Scientist: The target is a bacterial nuclear transport factor 2 family protein: MTRTEAFEKAWRLAMKGDFTLVDEIYHPDYKATDVTTGIEHNLADDKAVVSSFAEEVTIGPYKTLSESENSLQVHPFSRFKNKEIFNSGKTSITYKEGKIVTQTSTMEDLDYDPSEGQDWNWEDYE

The starting binder is a nanobody: EVQLQASGGGLVQAGGSLRLSCAASGSSPILVIMAWYRQSPGKERELVAKSAGAIISYADSVKGRFTISNDAAKNTVDLQMNSLKPEDTAVYYCNAIYYKNPNPSSNAENVWGQGTQVTVSS

Co-folded model of the target and the binder:
Amino acid sequence: MTRTEAFEKAWRLAMKGDFTLVDEIYHPDYKATDVTTGIEHNLADDKAVVSSFAEEVTIGPYKTLSESENSLQVHPFSRFKNKEIFNSGKTSITYKEGKIVTQTSTMEDLDYDPSEGQDWNWEDYE
Amino acid sequence: EVQLQASGGGLVQAGGSLRLSCAASGSSPILVIMAWYRQSPGKERELVAKSAGAIISYADSVKGRFTISNDAAKNTVDLQMNSLKPEDTAVYYCNAIYYKNPNPSSNAENVWGQGTQVTVSS
């Protein structure tokens, strides 16, 4: 299983209330930082955020943007289930001892459906 | 937009208690992380208490004396302050971080309430 596949699976299960893989893949020293605001999050904060959206949002596919020995950058998509609101982003991840130790993300609102004309459908990820 | 209104400050003698309340209003995305900060004259604003879902944390200087709680039905977060000391004298600010999507640490926005003065006399 690639690191992108492990990351996607962990958070897709987390959206369903199963944090077993999240707890496995994250390093105890983990910190996330919002690069625009400087706000720092620990893993408990991240779980709270994901749990708050679990009923409203579908997470789409993750694509690998870049990968090195101790880093990974992925491209997530999401939509609100009952609205035509779509997001995409970039998440940069670093590793320590084979586990995720830092994470930073940027996100943008889309005024179009990113699945349109692509080889995937939102229903595949619900 | 989310707006926060803090209340409950005042003058109290050392050893006394106060309850601060922070009410959220306006149309909003999901408010996930709520906190109380304080700022004494000549010092930087410091975190007092933080609630992130079921996880609650406190500054060492207030552990055992202060309790943060929230009421989702009323959209409020309260800070119960017991055994107050003159060192707790400060302007107290409530803070919320809200999110537009489930990706952690992305597009978070801070919302700050106006401060409420707490003065603890000896």

How does it sit?

Colleague: Numbering each chain sequentially, CDR1 rests on the target's helical Asp45, Ala48, Val49 and Phe53, and CDR2's Lys50 forms a salt bridge with that aspartate. CDR3 reaches from this helix to target strand residues including Asp34, His41 and Met107. All structures and effects on binding here are computed, not measured.

Scientist: What does Ile30Asn do to affinity?

Colleague: Predicted affinity hardly moves, so the starting design remains our reference, the best so far. In CDR1, isoleucine lies against target Phe53, while asparagine only grazes it, suggesting that this hydrophobic contact is dispensable.

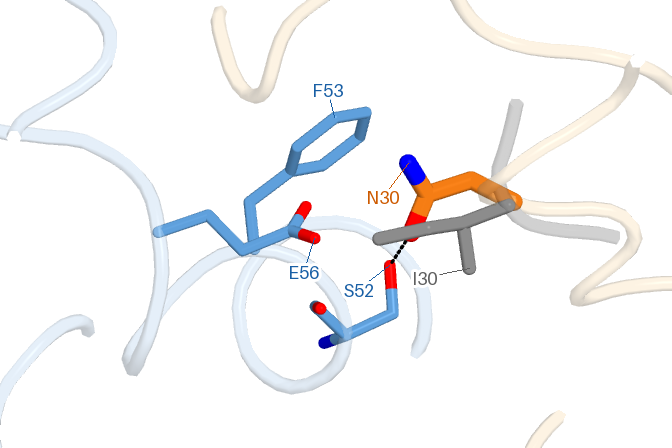
Ile30Asn beside target Ser52 and Phe53, with the old side chain gray, the new orange and target residues blue. Dashes in these pictures mark polar contacts in a single prediction; only those that persist from model to model count as bonds in the text.

Scientist: Does Asn103Trp + Ala108Thr weaken the interaction?

Colleague: No, the modelled interaction is essentially unaffected, and the reference stays. In CDR3, tryptophan turns a glancing contact into packing against target Ile59 and Pro76, while threonine adds hydrogen bonds to target Asp34 and Thr37. Why these bring no benefit is unclear.

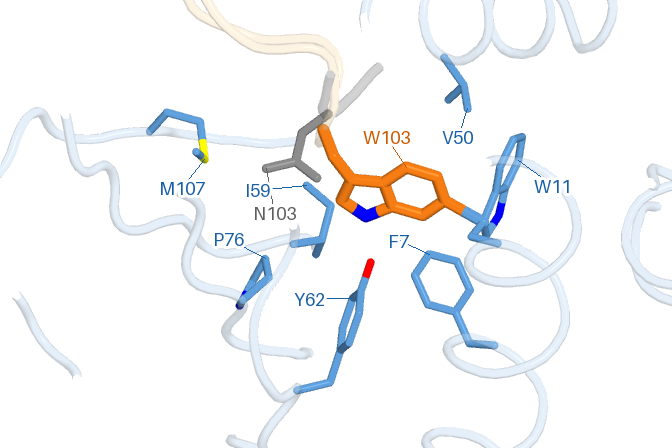
Asn103Trp with target Ile59, Tyr62, Pro76 and Met107.

Scientist: How does Pro102Met + Asn107Met affect the bound state?

Colleague: It is predicted to be destabilised, so neither is kept. In the reference, Pro102 covers target Phe53 and Val57, and Asn107's backbone bonds to target Asp34. This design cannot be placed reliably, so its contacts offer no explanation.

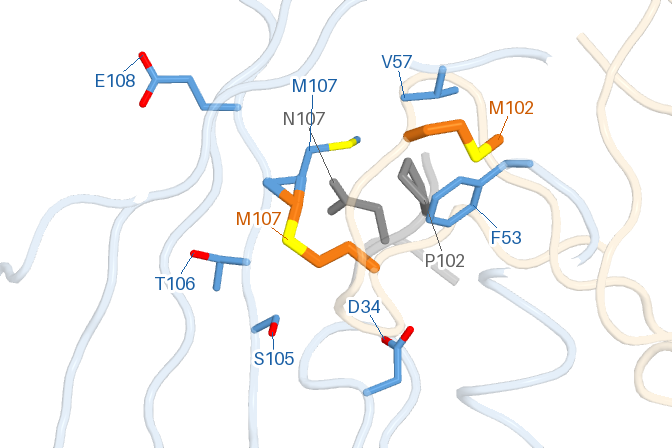
Pro102Met + Asn107Met with target Asp34, Phe53, Val57 and Met107.

Scientist: What happens to affinity with Ile30Asn + Asn103Tyr?

Colleague: Predicted affinity rises, making this the reference. Tyrosine settles against target Pro76, which asparagine only brushed, and binder Pro102 gains target Ile59. Since Ile30Asn alone is neutral, tyrosine probably drives the gain. Bulk alone seems insufficient, given the tryptophan design.

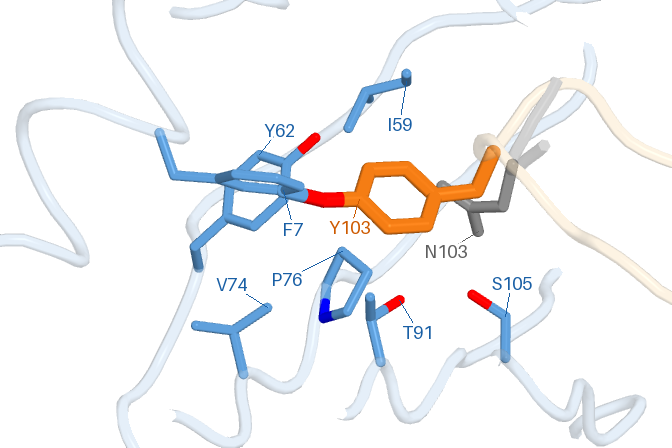
Asn103Tyr with target Ile59, Tyr62 and Pro76.

Scientist: Does Val32Pro loosen the interaction?

Colleague: No, the computed interaction tightens, and proline is carried forward. In this reference, the CDR1 valine touches target Ala48 and Ser52; proline holds both and adds target Val49. Its ring may also restrain the loop in a shape that suits the helix.

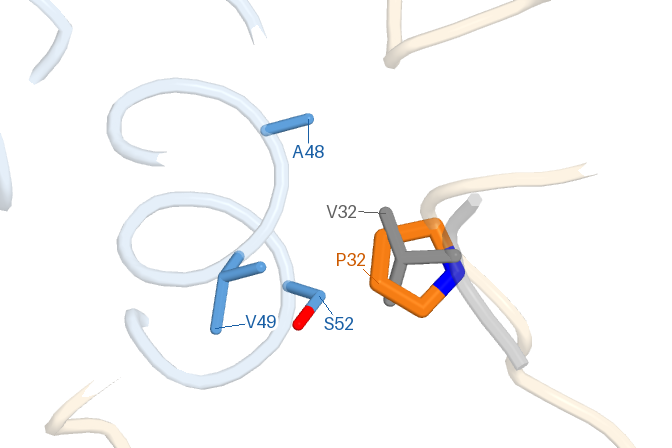
Val32Pro with target Ala48, Val49 and Ser52.

Scientist: How would you characterise the impact of Ile55Val + Ser105Ile?

Colleague: The modelled bound state is about as stable, so the reference stands. CDR2's shorter valine still reaches target Ala44. Binder Ser105 skims the target's strands, whereas isoleucine meets its helix at Asp46 and Val49. Other CDR3 contacts rearrange, and gains may offset losses.

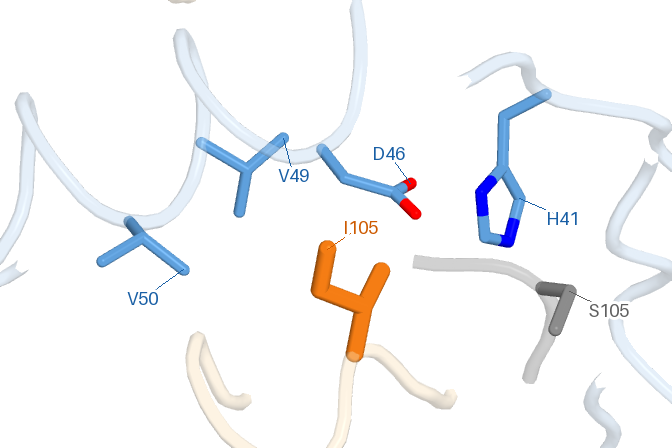
Ser105Ile with target His41, Asp46, Val49 and Val50, the old binder overlaid on the new pose.

Scientist: What does Asn107Ser do to affinity?

Colleague: Little, by prediction, and it is not adopted. The backbone hydrogen bond to target Asp34 disappears, but binder Tyr103 gains a bond to target Asn87, possibly compensating.

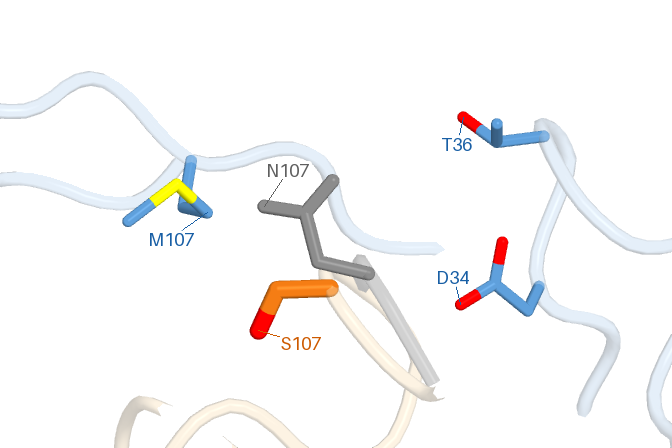
Asn107Ser with target Asp34, Thr36 and Met107.

Scientist: Does Asn101Tyr + Ser105Thr weaken binding?

Colleague: No, predicted binding strengthens, and both enter the reference. Asn101 touches only target Met107; tyrosine spreads across target Asn87, Met107 and Glu108 and hydrogen-bonds to the backbone and side chain of target Asp109. Binder Lys100 gains a salt bridge to that aspartate. Threonine, replacing a loosely placed serine, fits against target Ala32 and Thr33 and bonds to target Ser105's backbone. Either mutation, or both, could be responsible.

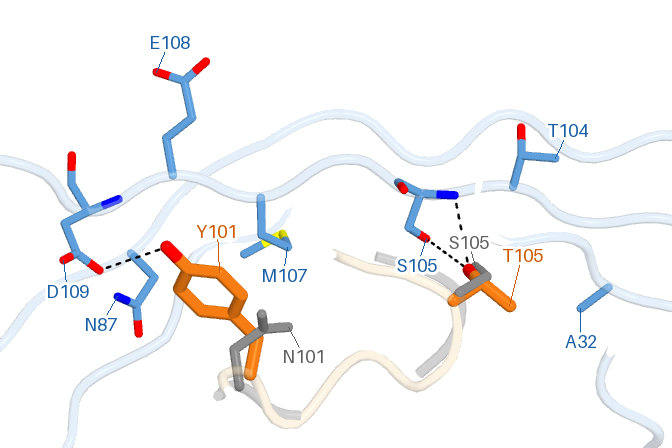
Asn101Tyr + Ser105Thr with target Ala32, Asn87, Ser105, Met107 and Asp109.

Scientist: How does the bound state respond to Tyr101Val + Tyr103Asn?

Colleague: It is strongly destabilised in the model, so both tyrosines stay. Valine touches target Phe80 and Asn87 but loses the bonds to target Asp109. Asparagine trades packing on target Pro76, Ser78 and Met107 for a bond to target Gln103. The smaller side chains probably cover these strands poorly, though their effects cannot be separated.

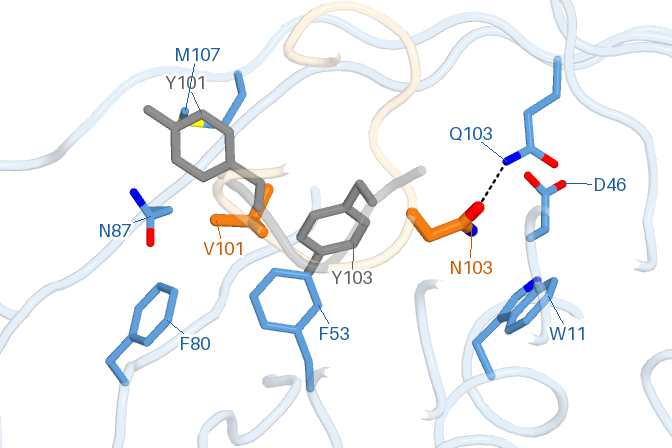
Tyr101Val + Tyr103Asn with target Phe80, Asn87, Gln103 and Met107.

Scientist: How does Ser106Arg change affinity?

Colleague: Predicted affinity falls, and serine is retained. Both residues lie along target Ser105, Thr106 and Met107, but arginine lacks the hydrogen bond to that methionine's backbone. A short hydroxyl side chain probably suits the exposed strand backbone better.

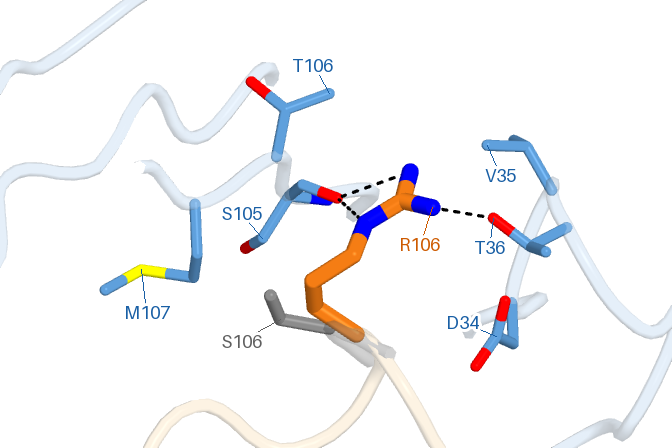
Ser106Arg with target Ser105, Thr106 and Met107.

Scientist: Does Pro32Leu + Gly53Asp weaken the interaction?

Colleague: Yes, greatly in the prediction, so the reference holds. Leucine loses proline's contact with target Ala48, which CDR2's new aspartate now presses against. Binder Ile55 leaves target Ala44, and binder Ser106 loses its bond to target Met107. Added bulk at either position may shift the nanobody.

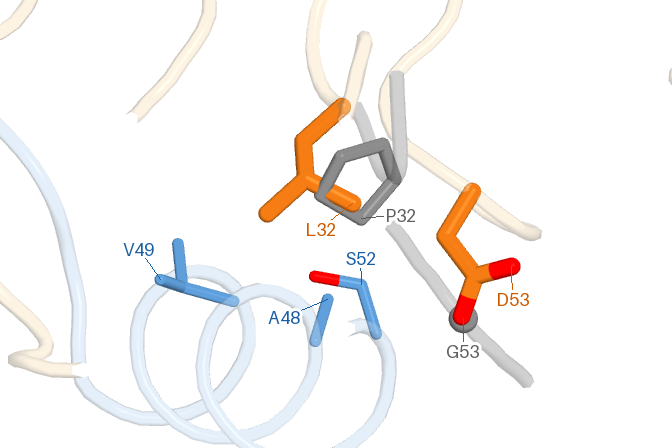
Pro32Leu + Gly53Asp with target Ala48, Val49 and Ser52.

Scientist: What is the impact of Pro32Leu + Asn107Phe on the bound state?

Colleague: The computed complex is much less stable, and both are dropped. Leucine finds no lasting contact with the helix, and binder Asn30 loses target Ser52 and Phe53. Phenylalanine preserves the backbone bond to target Asp34 and adds contact with target Thr36. That points toward leucine without isolating it.

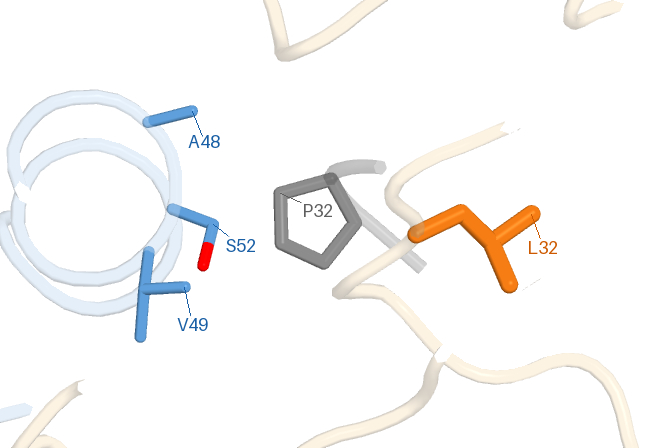
Pro32Leu with target Ala48, Val49 and Ser52.

Scientist: What does Pro32Val alone do to affinity?

Colleague: It sharply reduces predicted affinity, so proline remains. Valine touches the same helix residues, so local contacts do not explain the drop. Farther away, binder Asn107 loses its bond to target Asp34, while binder Ser106 gains one to target Ser105. Proline's rigidity may help position the whole interface.

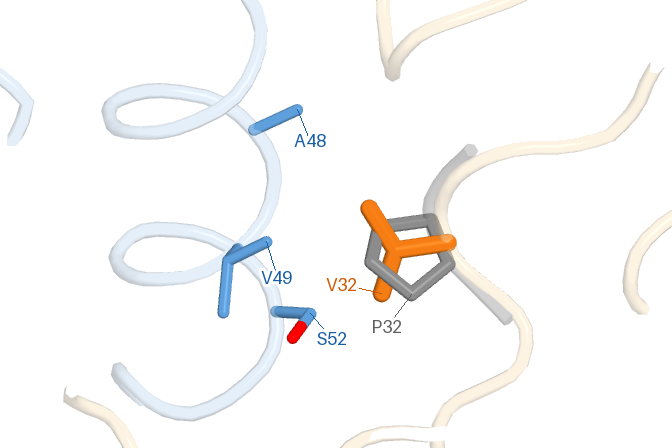
Pro32Val with target Ala48, Val49 and Ser52.

Scientist: Does Ala108Ser loosen binding?

Colleague: No, modelled binding tightens, and this becomes the reference. Serine keeps alanine's backbone bond to target Asp34 and adds another through its hydroxyl, plausibly explaining the gain. Threonine bonds there too without benefit, but its extra methyl, the accompanying tryptophan or the earlier reference could account for that.

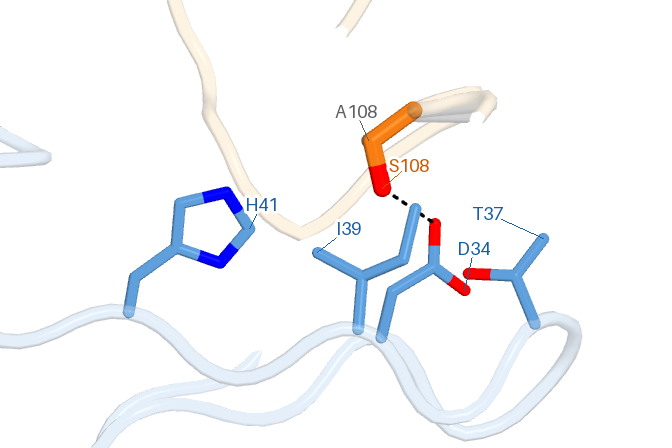
Ala108Ser with target Asp34, Thr37, Ile39 and His41.

Scientist: How does Asn110Trp affect the bound state?

Colleague: Its predicted stability is practically unaltered, so asparagine stays. Both CDR3 residues rest against target Ile39, and the larger ring finds no additional partner.

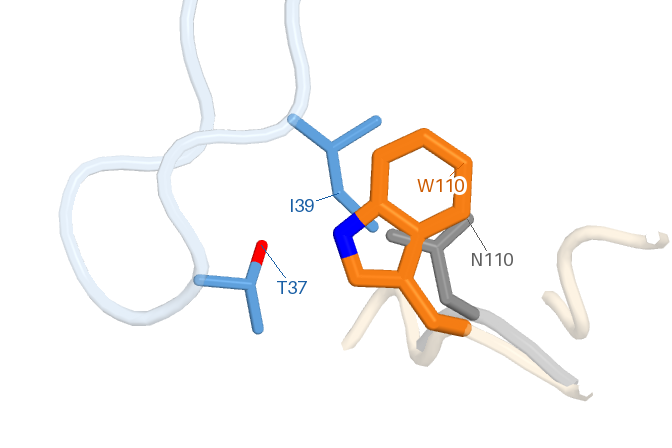
Asn110Trp with target Thr37 and Ile39.

Scientist: What does Tyr99Phe + Ser106Phe do to affinity?

Colleague: Expected affinity declines, and neither is kept. Without tyrosine's hydroxyl, CDR3 position 99 loses its hydrogen bond to target His41; it also leaves target Phe53. Position 106 still lies on the strand but forfeits its bond to target Met107's backbone. That echoes Ser106Arg, though either mutation could contribute.

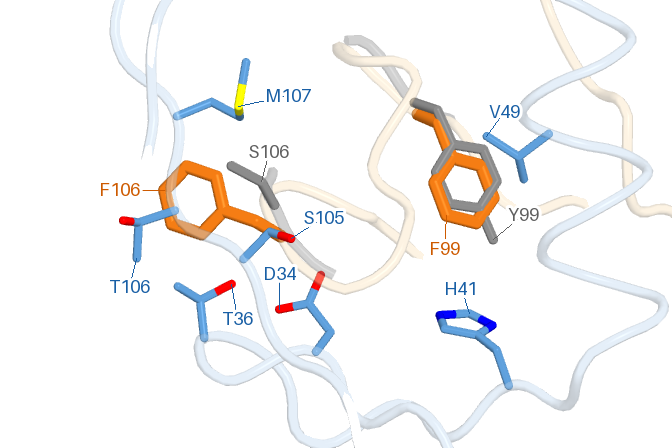
Tyr99Phe + Ser106Phe with target Thr36, His41, Val49 and Met107.

Scientist: Which design is best overall?

Colleague: The one carrying Ile30Asn + Val32Pro + Asn101Tyr + Asn103Tyr + Ser105Thr + Ala108Ser: EVQLQASGGGLVQAGGSLRLSCAASGSSPNLPIMAWYRQSPGKERELVAKSAGAIISYADSVKGRFTISNDAAKNTVDLQMNSLKPEDTAVYYCNAIYYKYPYPTSNSENVWGQGTQVTVSS

It is predicted to bind far better than the start, and its interface is modelled with confidence.

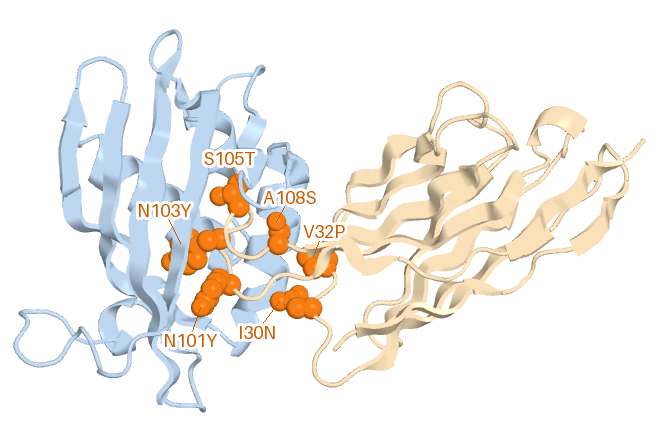
The final complex, with the target pale blue, the binder pale orange and side chains differing from the start as orange spheres.

Scientist: What does this target want from a binder?

Colleague: Against its helix, the predictions favor compact, rigid proline at binder position 32. The best design also retains binder Lys50 opposite target Asp45, although that pairing is never varied.

CDR3 carries most of the interface. There the predictions favor tyrosines at 101 and 103 to cover the strands, and small hydroxyl residues, Thr105, Ser106 and Ser108, to bond with the target's backbone and its Asp34. They also favor keeping binder Tyr99 and Pro102. Evidence is cleanest at 32, 106 and 108, where single mutations isolate the effect.

The predictions argue against valine and probably leucine at 32, bulky residues at 106, and shrinking the tyrosines at 101 and 103 together. Extra hydrophobic bulk, as at 110, brings no predicted gain by itself.